# Binding a helical face of a Posidoniimonas four helix bundle protein

The binder covered a helical surface of the target, a four helix bundle protein from Posidoniimonas, where aromatic and aliphatic side chains lay among arginines and lysines.

Target sequence: MANSSKGYRRLDAWQSSMKLVGAVREISRTLPDDDRKKLTKRMQRISATVPRTLARGFGRGGKEYRQYVLDARESLSELESQMQAAVRLGYLRADQASAAGRSARDTASRLNCLAMSLELS

Starting minibinder, 79 residues: SEEEKNRLLSAGLERVFDLADEFVAENVKEAKKKIKKEMAGEDEKEVEKEIDKEEDKIPDLAVPMVFKISMALFKLFDQ

Modelled complex:
Amino acid sequence: MANSSKGYRRLDAWQSSMKLVGAVREISRTLPDDDRKKLTKRMQRISATVPRTLARGFGRGGKEYRQYVLDARESLSELESQMQAAVRLGYLRADQASAAGRSARDTASRLNCLAMSLELS
Amino acid sequence: SEEEKNRLLSAGLERVFDLADEFVAENVKEAKKKIKKEMAGEDEKEVEKEIDKEEDKIPDLAVPMVFKISMALFKLFDQ
């Protein structure tokens, strides 16, 4: 029961995080080869830690698994901060980051939902 | 057991990421070798720019691979 009800949430969170990785990589493709592209390489690295951290958690028991989900959420928060800063400082236009921003918000919602379901079980 | 399925899913997904890292590293290494050979005698800044371009492209092949294999793992161990 508990493991079965968590199954769709962890797949949803993982899929959303992989979509996020793709959306962040799309930003880099739209930029010229300069310092802005280097900034997006850092964002790409951070985005990839989200699904990787989730994957590590899937093999853990209760409290430890939940901690991995929270760690993934923290990496996502760092990514959101980096994207927001890049837009504020003029390295990216808001429209260049909009798809990744939407994907980040969706992933955050699914990670929060997953963490909450693990707390209750 | 459900715990065994969870451990296998976790290990499998981590292995997929490791394989993707290996694929990227090997292909970047080969691309660097090619570029240095083809641009021998060119300005080092221009060589570096071309290497950076290839380093950006190579992970684009790995991301769909990770996604596809990972979905197969979820089918095997999550259902």

Two binder helices met the target's nonpolar Leu11, Trp14, Met18 and Phe58, while acidic side chains paired with its basic residues. Nothing was measured in a laboratory: all structures were predicted, and each outcome was judged from the modelled interface.

Each variant was built on the template, the best design up to that point. Residues below belong to the binder unless marked as the target's.

## 1. Pro59 to Ile

Pro59, in the second helix, rested against target Arg25. Tighter binding was computed for Ile, and this variant became the template. Ile59 kept that contact, while target Lys41 exchanged its salt bridge with Asp56 for one with Glu55. Removing a proline may have allowed a more regular helix.

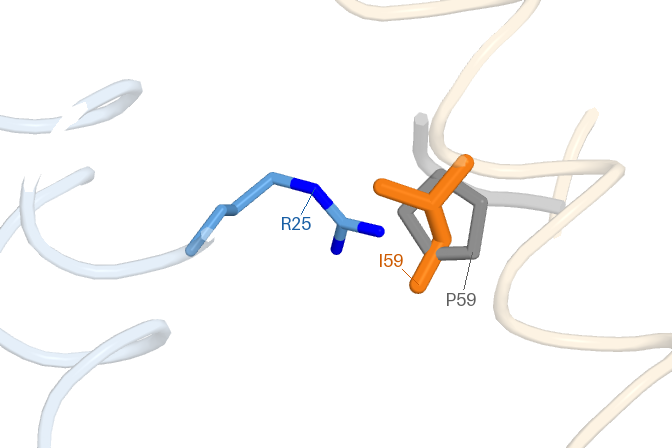
Pro59 to Ile, with the old side chain in gray, the new one in orange and target Arg25 in blue. These views use one predicted model apiece and draw its polar contacts as dashes; some don't hold up in repeat predictions, and the text doesn't count them.

## 2. Phe74 to Trp

Phe74, late in the second helix, lay against target Leu11, Trp14 and Phe58. Carrying Trp, the binder was about unchanged in predicted binding, and Phe stayed. The larger ring kept those partners and reached target Arg10, suggesting room for extra bulk but little reward.

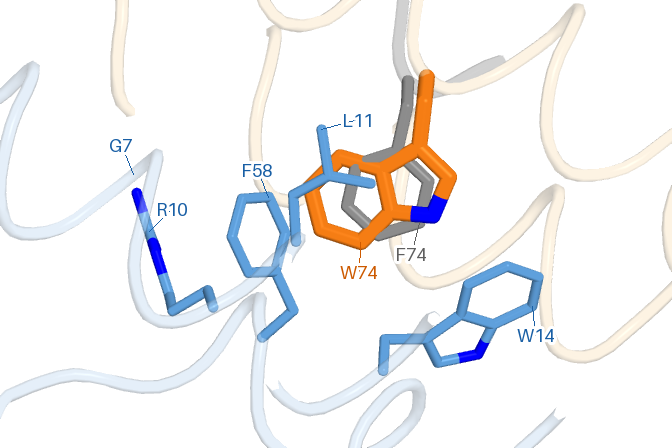
Phe74 to Trp among target Arg10, Leu11, Trp14 and Phe58.

## 3. Glu14 to Asp

Glu14, in the first helix, leaned on target Arg56 and formed a salt bridge with it. For Asp, the computed call was roughly level with the template, which was kept. The shorter acid held on to target Arg56 and also paired with target Arg52, so either length apparently served.

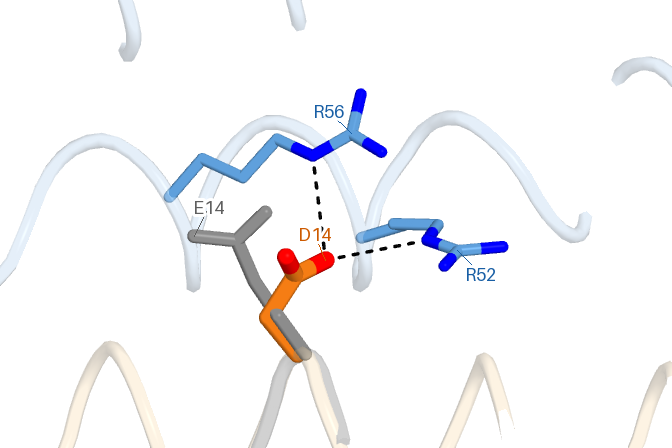
Glu14 to Asp beside target Arg52 and Arg56.

## 4. Glu14 to Ala, Asp56 to Gln and Asp60 to Gln

Glu14 paired with target Arg56, Asp56 with target Lys37, and Asp60 with target Arg25 and Arg29. The predicted verdict was greatly reduced binding, and the template stood. No reliable arrangement of the complex emerged. Neutralizing three acids probably removed attraction to this basic surface, though their separate shares were unknown.

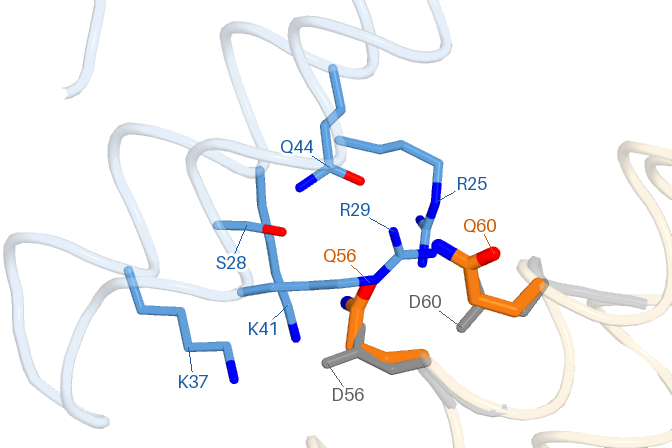
Asp56 to Gln and Asp60 to Gln, laid onto the template's pose near target Arg25, Arg29 and Lys37.

## 5. Leu9 to Asp and Glu55 to Lys

Leu9, in the first helix, touched target Phe58, and Glu55, in the second, paired with target Lys41. Much weaker binding was computed, and both replacements were dropped. The binder could not be placed with confidence. A carboxylate against an aromatic ring, a lysine facing another lysine, or both could have been responsible.

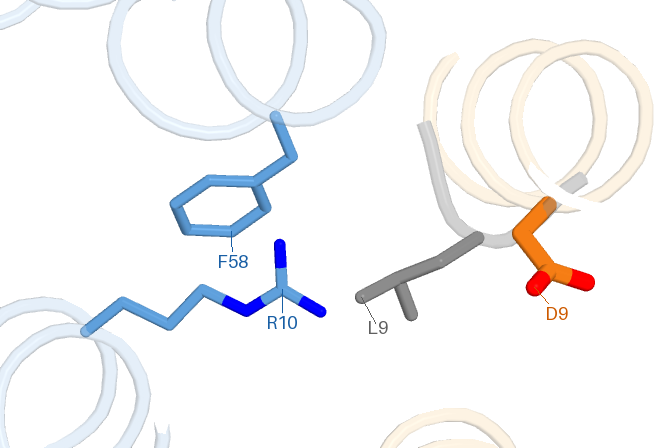
Leu9 to Asp, overlaid on the template's pose near target Arg10 and Phe58.

## 6. Asp78 to Phe

Asp78, in the C-terminal loop, formed a salt bridge with target Arg10. With Phe there, the binder was impaired in predicted binding, so Asp remained. The ring only grazed the arginine, apparently a poor exchange for a charge pair.

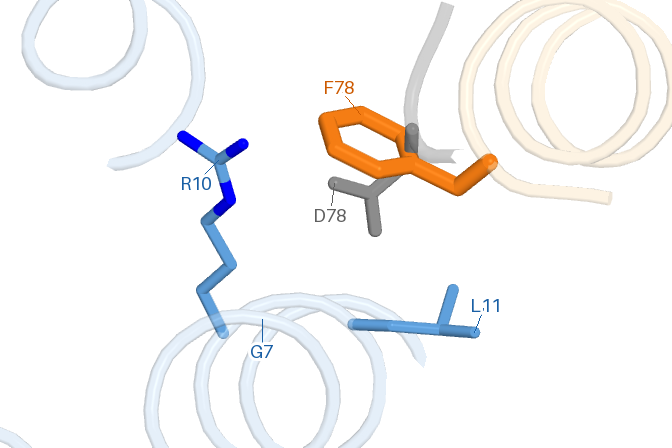
Asp78 to Phe beside target Gly7, Arg10 and Leu11.

## 7. Asp56 to Leu and Asp60 to Thr

These second-helix acids together paired with target Arg25, Arg29 and Lys37. The modelled call was binding far below that of the template, which stayed. The binder's position became uncertain even with Glu14 intact, suggesting that at least one of the two aspartates mattered greatly.

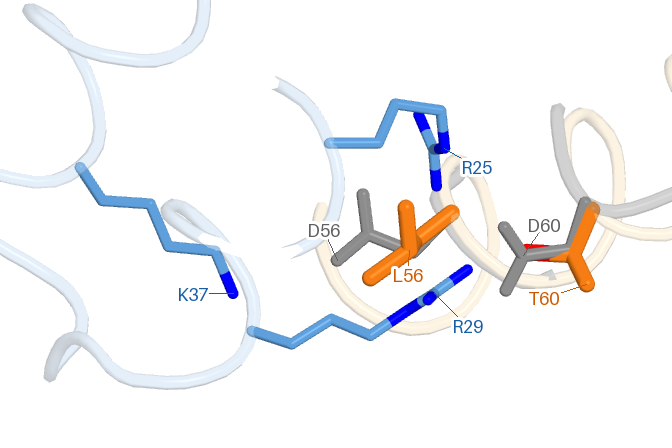
Asp56 to Leu and Asp60 to Thr, laid onto the template's pose near target Arg25, Arg29 and Lys37.

## 8. Leu13 to Ile, Phe17 to Gly and Asp21 to Asn

Along the first helix, Leu13 touched target Ala55 and Phe58, Phe17 covered target Met18, Pro51 and Arg52, and Asp21 paired with that arginine. The computed verdict was sharply reduced binding, and the variant was discarded. No dependable complex was found. Glycine removed a large nonpolar surface and may have loosened the helix, but altered branching and a lost charge could also have contributed.

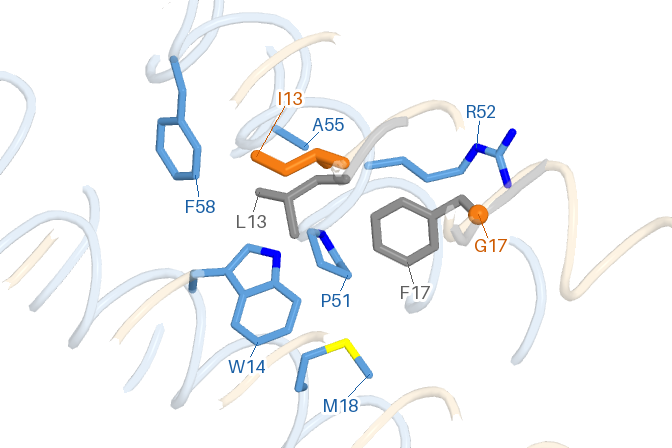
Leu13 to Ile and Phe17 to Gly, overlaid on the template's pose near target Trp14, Met18, Pro51 and Phe58.

## 9. Asp18 to Glu and Phe67 to Lys

Asp18, in the first helix, paired with target Arg52, and Phe67, in the second, lay on target Met18. Tighter binding was computed, and both replacements entered the template. Glu18 had no lasting target contact, while Lys67 still met the methionine, presumably through its hydrocarbon stem. Target Trp14 gained packing from Leu13 and Phe17 and a hydrogen bond from Ser70. That closer fit may explain the gain, which could not be assigned to either replacement.

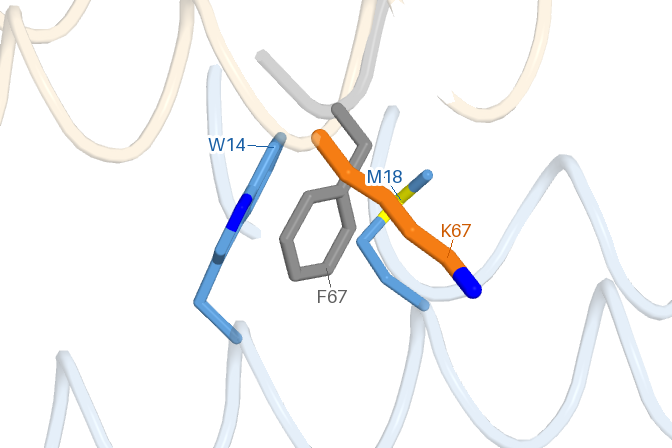
Phe67 to Lys beside target Trp14 and Met18.

## 10. Arg7 to Lys

Arg7, early in the first helix, only brushed target Gly59. Carrying Lys, the binder was impaired in modelled binding, and the template was kept. Lys7 made the same glancing contact, but Ser70 lost its hydrogen bond to target Trp14, so the effect may have been indirect.

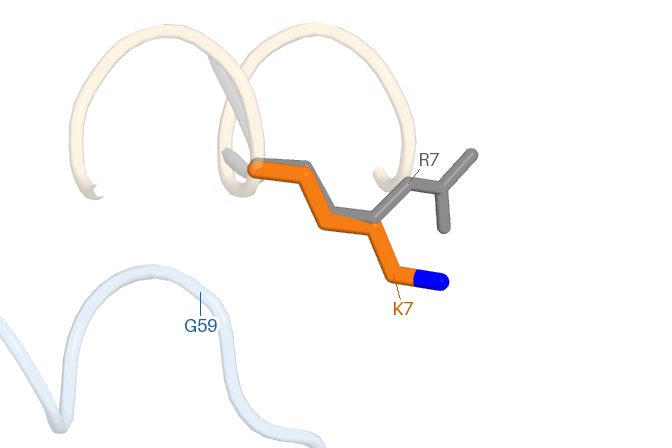
Arg7 to Lys near target Gly59.

## 11. Val16 to Thr

Val16, in the first helix, made no persistent contact with the target. The call for Thr was weakened predicted binding, leaving the template as it was. Thr16 made none either, but Glu14 lost its salt bridge to target Arg56. The contacts gave no firm explanation.

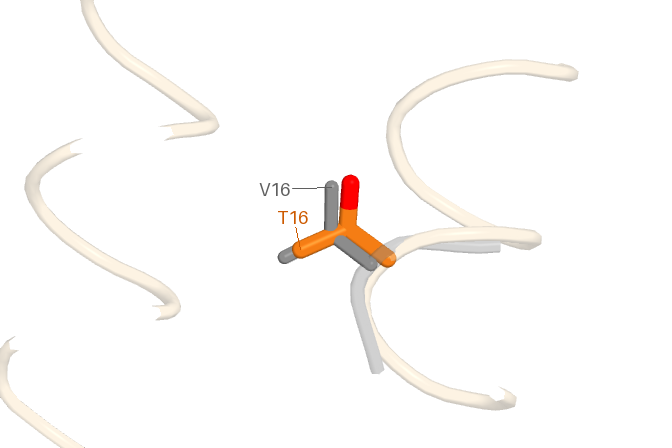
Val16 to Thr, with no target residue close enough to be drawn.

## 12. Arg7 to Lys and Lys68 to Thr

Arg7 skimmed target Gly59, and Lys68, in the second helix, had no regular target partner. The predicted verdict was essentially unchanged binding, and neither replacement was adopted. Both positions stayed peripheral. Glu55 gained a salt bridge to target Lys41 while Asp56 lost one to target Arg25, perhaps an even trade.

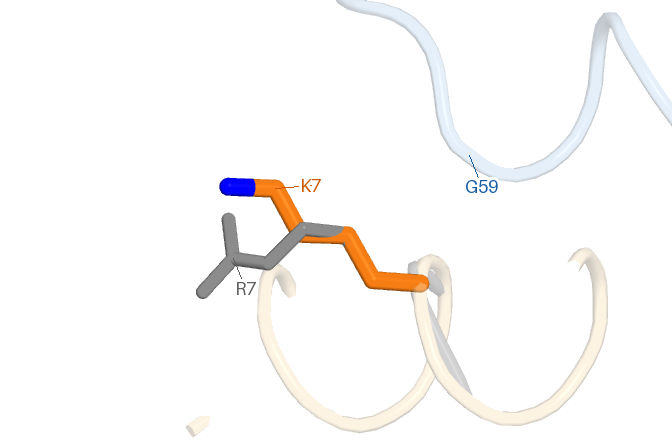
Arg7 to Lys beside target Gly59.

## 13. Asp21 to Glu and Asp52 to Asn

Asp21 paired with target Arg52, and Asp52, in the second helix, with target Lys41. Weaker binding was computed, so both aspartates stayed. Glu21 kept its salt bridge, whereas Asn52 hydrogen-bonded to target Asp33 and Lys41, and Ser70 lost its bond to target Trp14. Either the longer acid or the missing charge might have disturbed the fit.

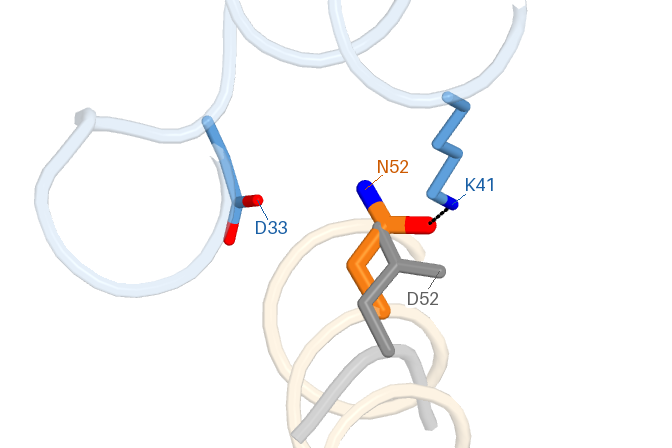
Asp52 to Asn beside target Asp33 and Lys41.

## 14. Arg7 to Lys, Val16 to Thr and Pro64 to Ala

Arg7 grazed target Gly59, while Val16 and the second helix's Pro64 had no stable target contact. With all three replacements, the binder was improved in predicted binding and became the template. The new residues were equally peripheral, but Asp52 paired with target Lys37, Met71 regained target Gln15, and Glu14 lost its salt bridge. Since the first two replacements had each hurt alone, relief of proline strain was a plausible cause, although Ala64 was never tested by itself.

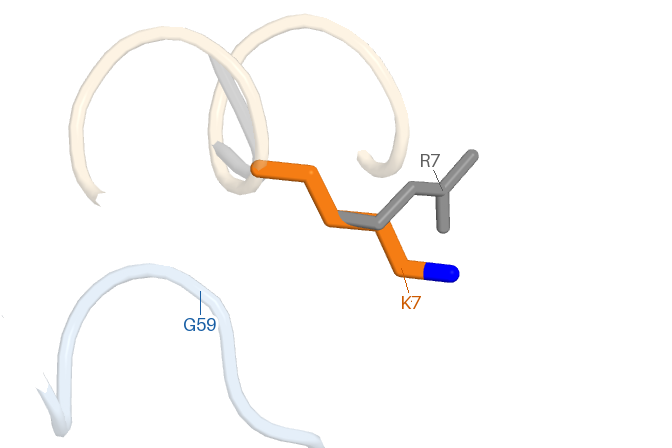
Arg7 to Lys, shown with target Gly59.

## 15. Asn6 to Asp, Met71 to Asn and Phe74 to Leu

Asn6, in the first helix, hydrogen-bonded to target Arg10. Met71 touched target Leu11 and Gln15, and Phe74 nestled among target Arg10, Leu11, Trp14 and Phe58. The computed call was severely weakened binding, and the template held. No trustworthy placement resulted. Smaller or more polar side chains may have left the target's nonpolar patch poorly covered, but no replacement was isolated.

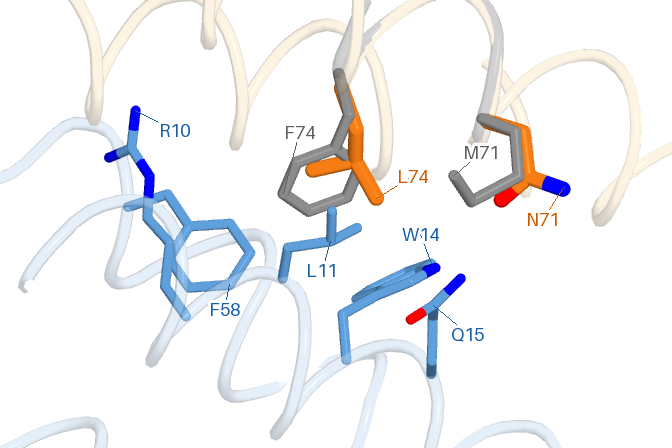
Phe74 to Leu and Met71 to Asn, laid onto the template's pose near target Leu11, Trp14, Gln15 and Phe58.

## 16. Leu9 to Arg, Phe17 to Lys and Asp52 to Glu

Leu9 touched target Phe58, Phe17 lay on target Trp14, Pro51 and Arg52, and Asp52 paired with target Lys37. The modelled verdict was greatly reduced binding, and the variant was set aside. Its docking was uncertain. Positive charges at two nonpolar positions probably suited this arginine-rich face badly, though Glu52 could not be excluded.

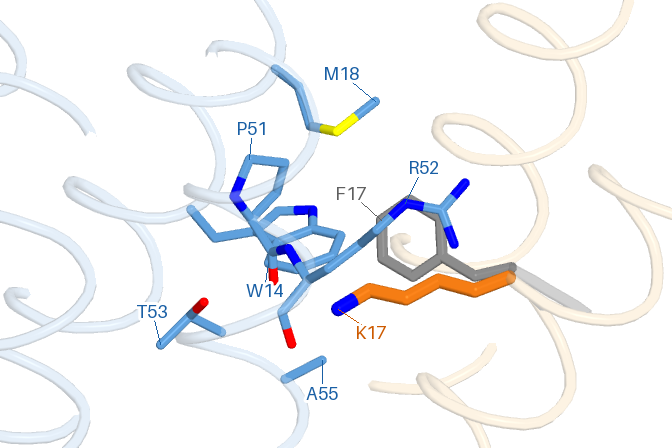
Phe17 to Lys, overlaid on the template's pose near target Trp14, Met18, Pro51 and Arg52.

## 17. Asn6 to Asp, Lys7 to Arg and Leu13 to Met

Asn6 hydrogen-bonded to target Arg10, Lys7 brushed target Gly59, and Leu13 sat against target Trp14, Ala55 and Phe58. Far weaker binding was computed, and the template was retained. Asp6 formed salt bridges with target Lys6 and Arg10, and Arg7 and Met13 kept the old partners. However, the binder shifted, Ser70 lost its hydrogen bond, and Phe74 left target Arg10. The new charge pairs apparently could not offset a poorer overall fit.

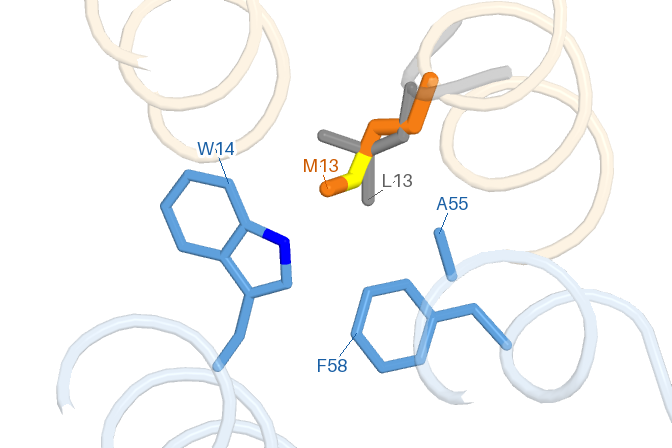
Leu13 to Met among target Trp14, Ala55 and Phe58.

## The resulting design and what the target wanted

Variant 14 was the best design, with far better predicted binding than the start and a confidently modelled interface. It carried Lys7, Thr16, Glu18, Ile59, Ala64 and Lys67.

Final sequence: SEEEKNKLLSAGLERTFELADEFVAENVKEAKKKIKKEMAGEDEKEVEKEIDKEEDKIIDLAVAMVKKISMALFKLFDQ

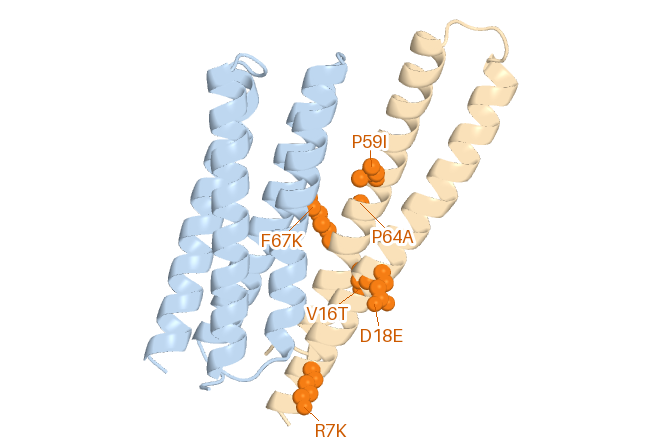
The whole final complex, with the target in pale blue, the binder in pale orange and side chains that differ from the start as orange spheres.

The predictions favored a nonpolar centre of Leu9, Leu13, Phe17, Met71 and Phe74 over target Leu11, Trp14, Pro51, Ala55 and Phe58, with Ser70 hydrogen-bonding to target Trp14. Position 74 also accepted Trp, and position 67 accommodated Lys against target Met18.

Around that centre they favored acids facing the target's bases: Asp21 at target Arg52, Asp52 at target Lys37, Asp56 and Asp60 around target Arg25 and Arg29, and Asp78 at target Arg10. Position 14 took either Glu or Asp. They also favored a second helix with Ile59 and, in combination with other replacements, Ala64 in place of prolines.

The changes to avoid, judged mostly from combined replacements, were putting charge at positions 9 and 17, shrinking the central side chains, and neutralizing Asp78 or the Asp56 and Asp60 pair. An added salt bridge was no guarantee of better predicted binding.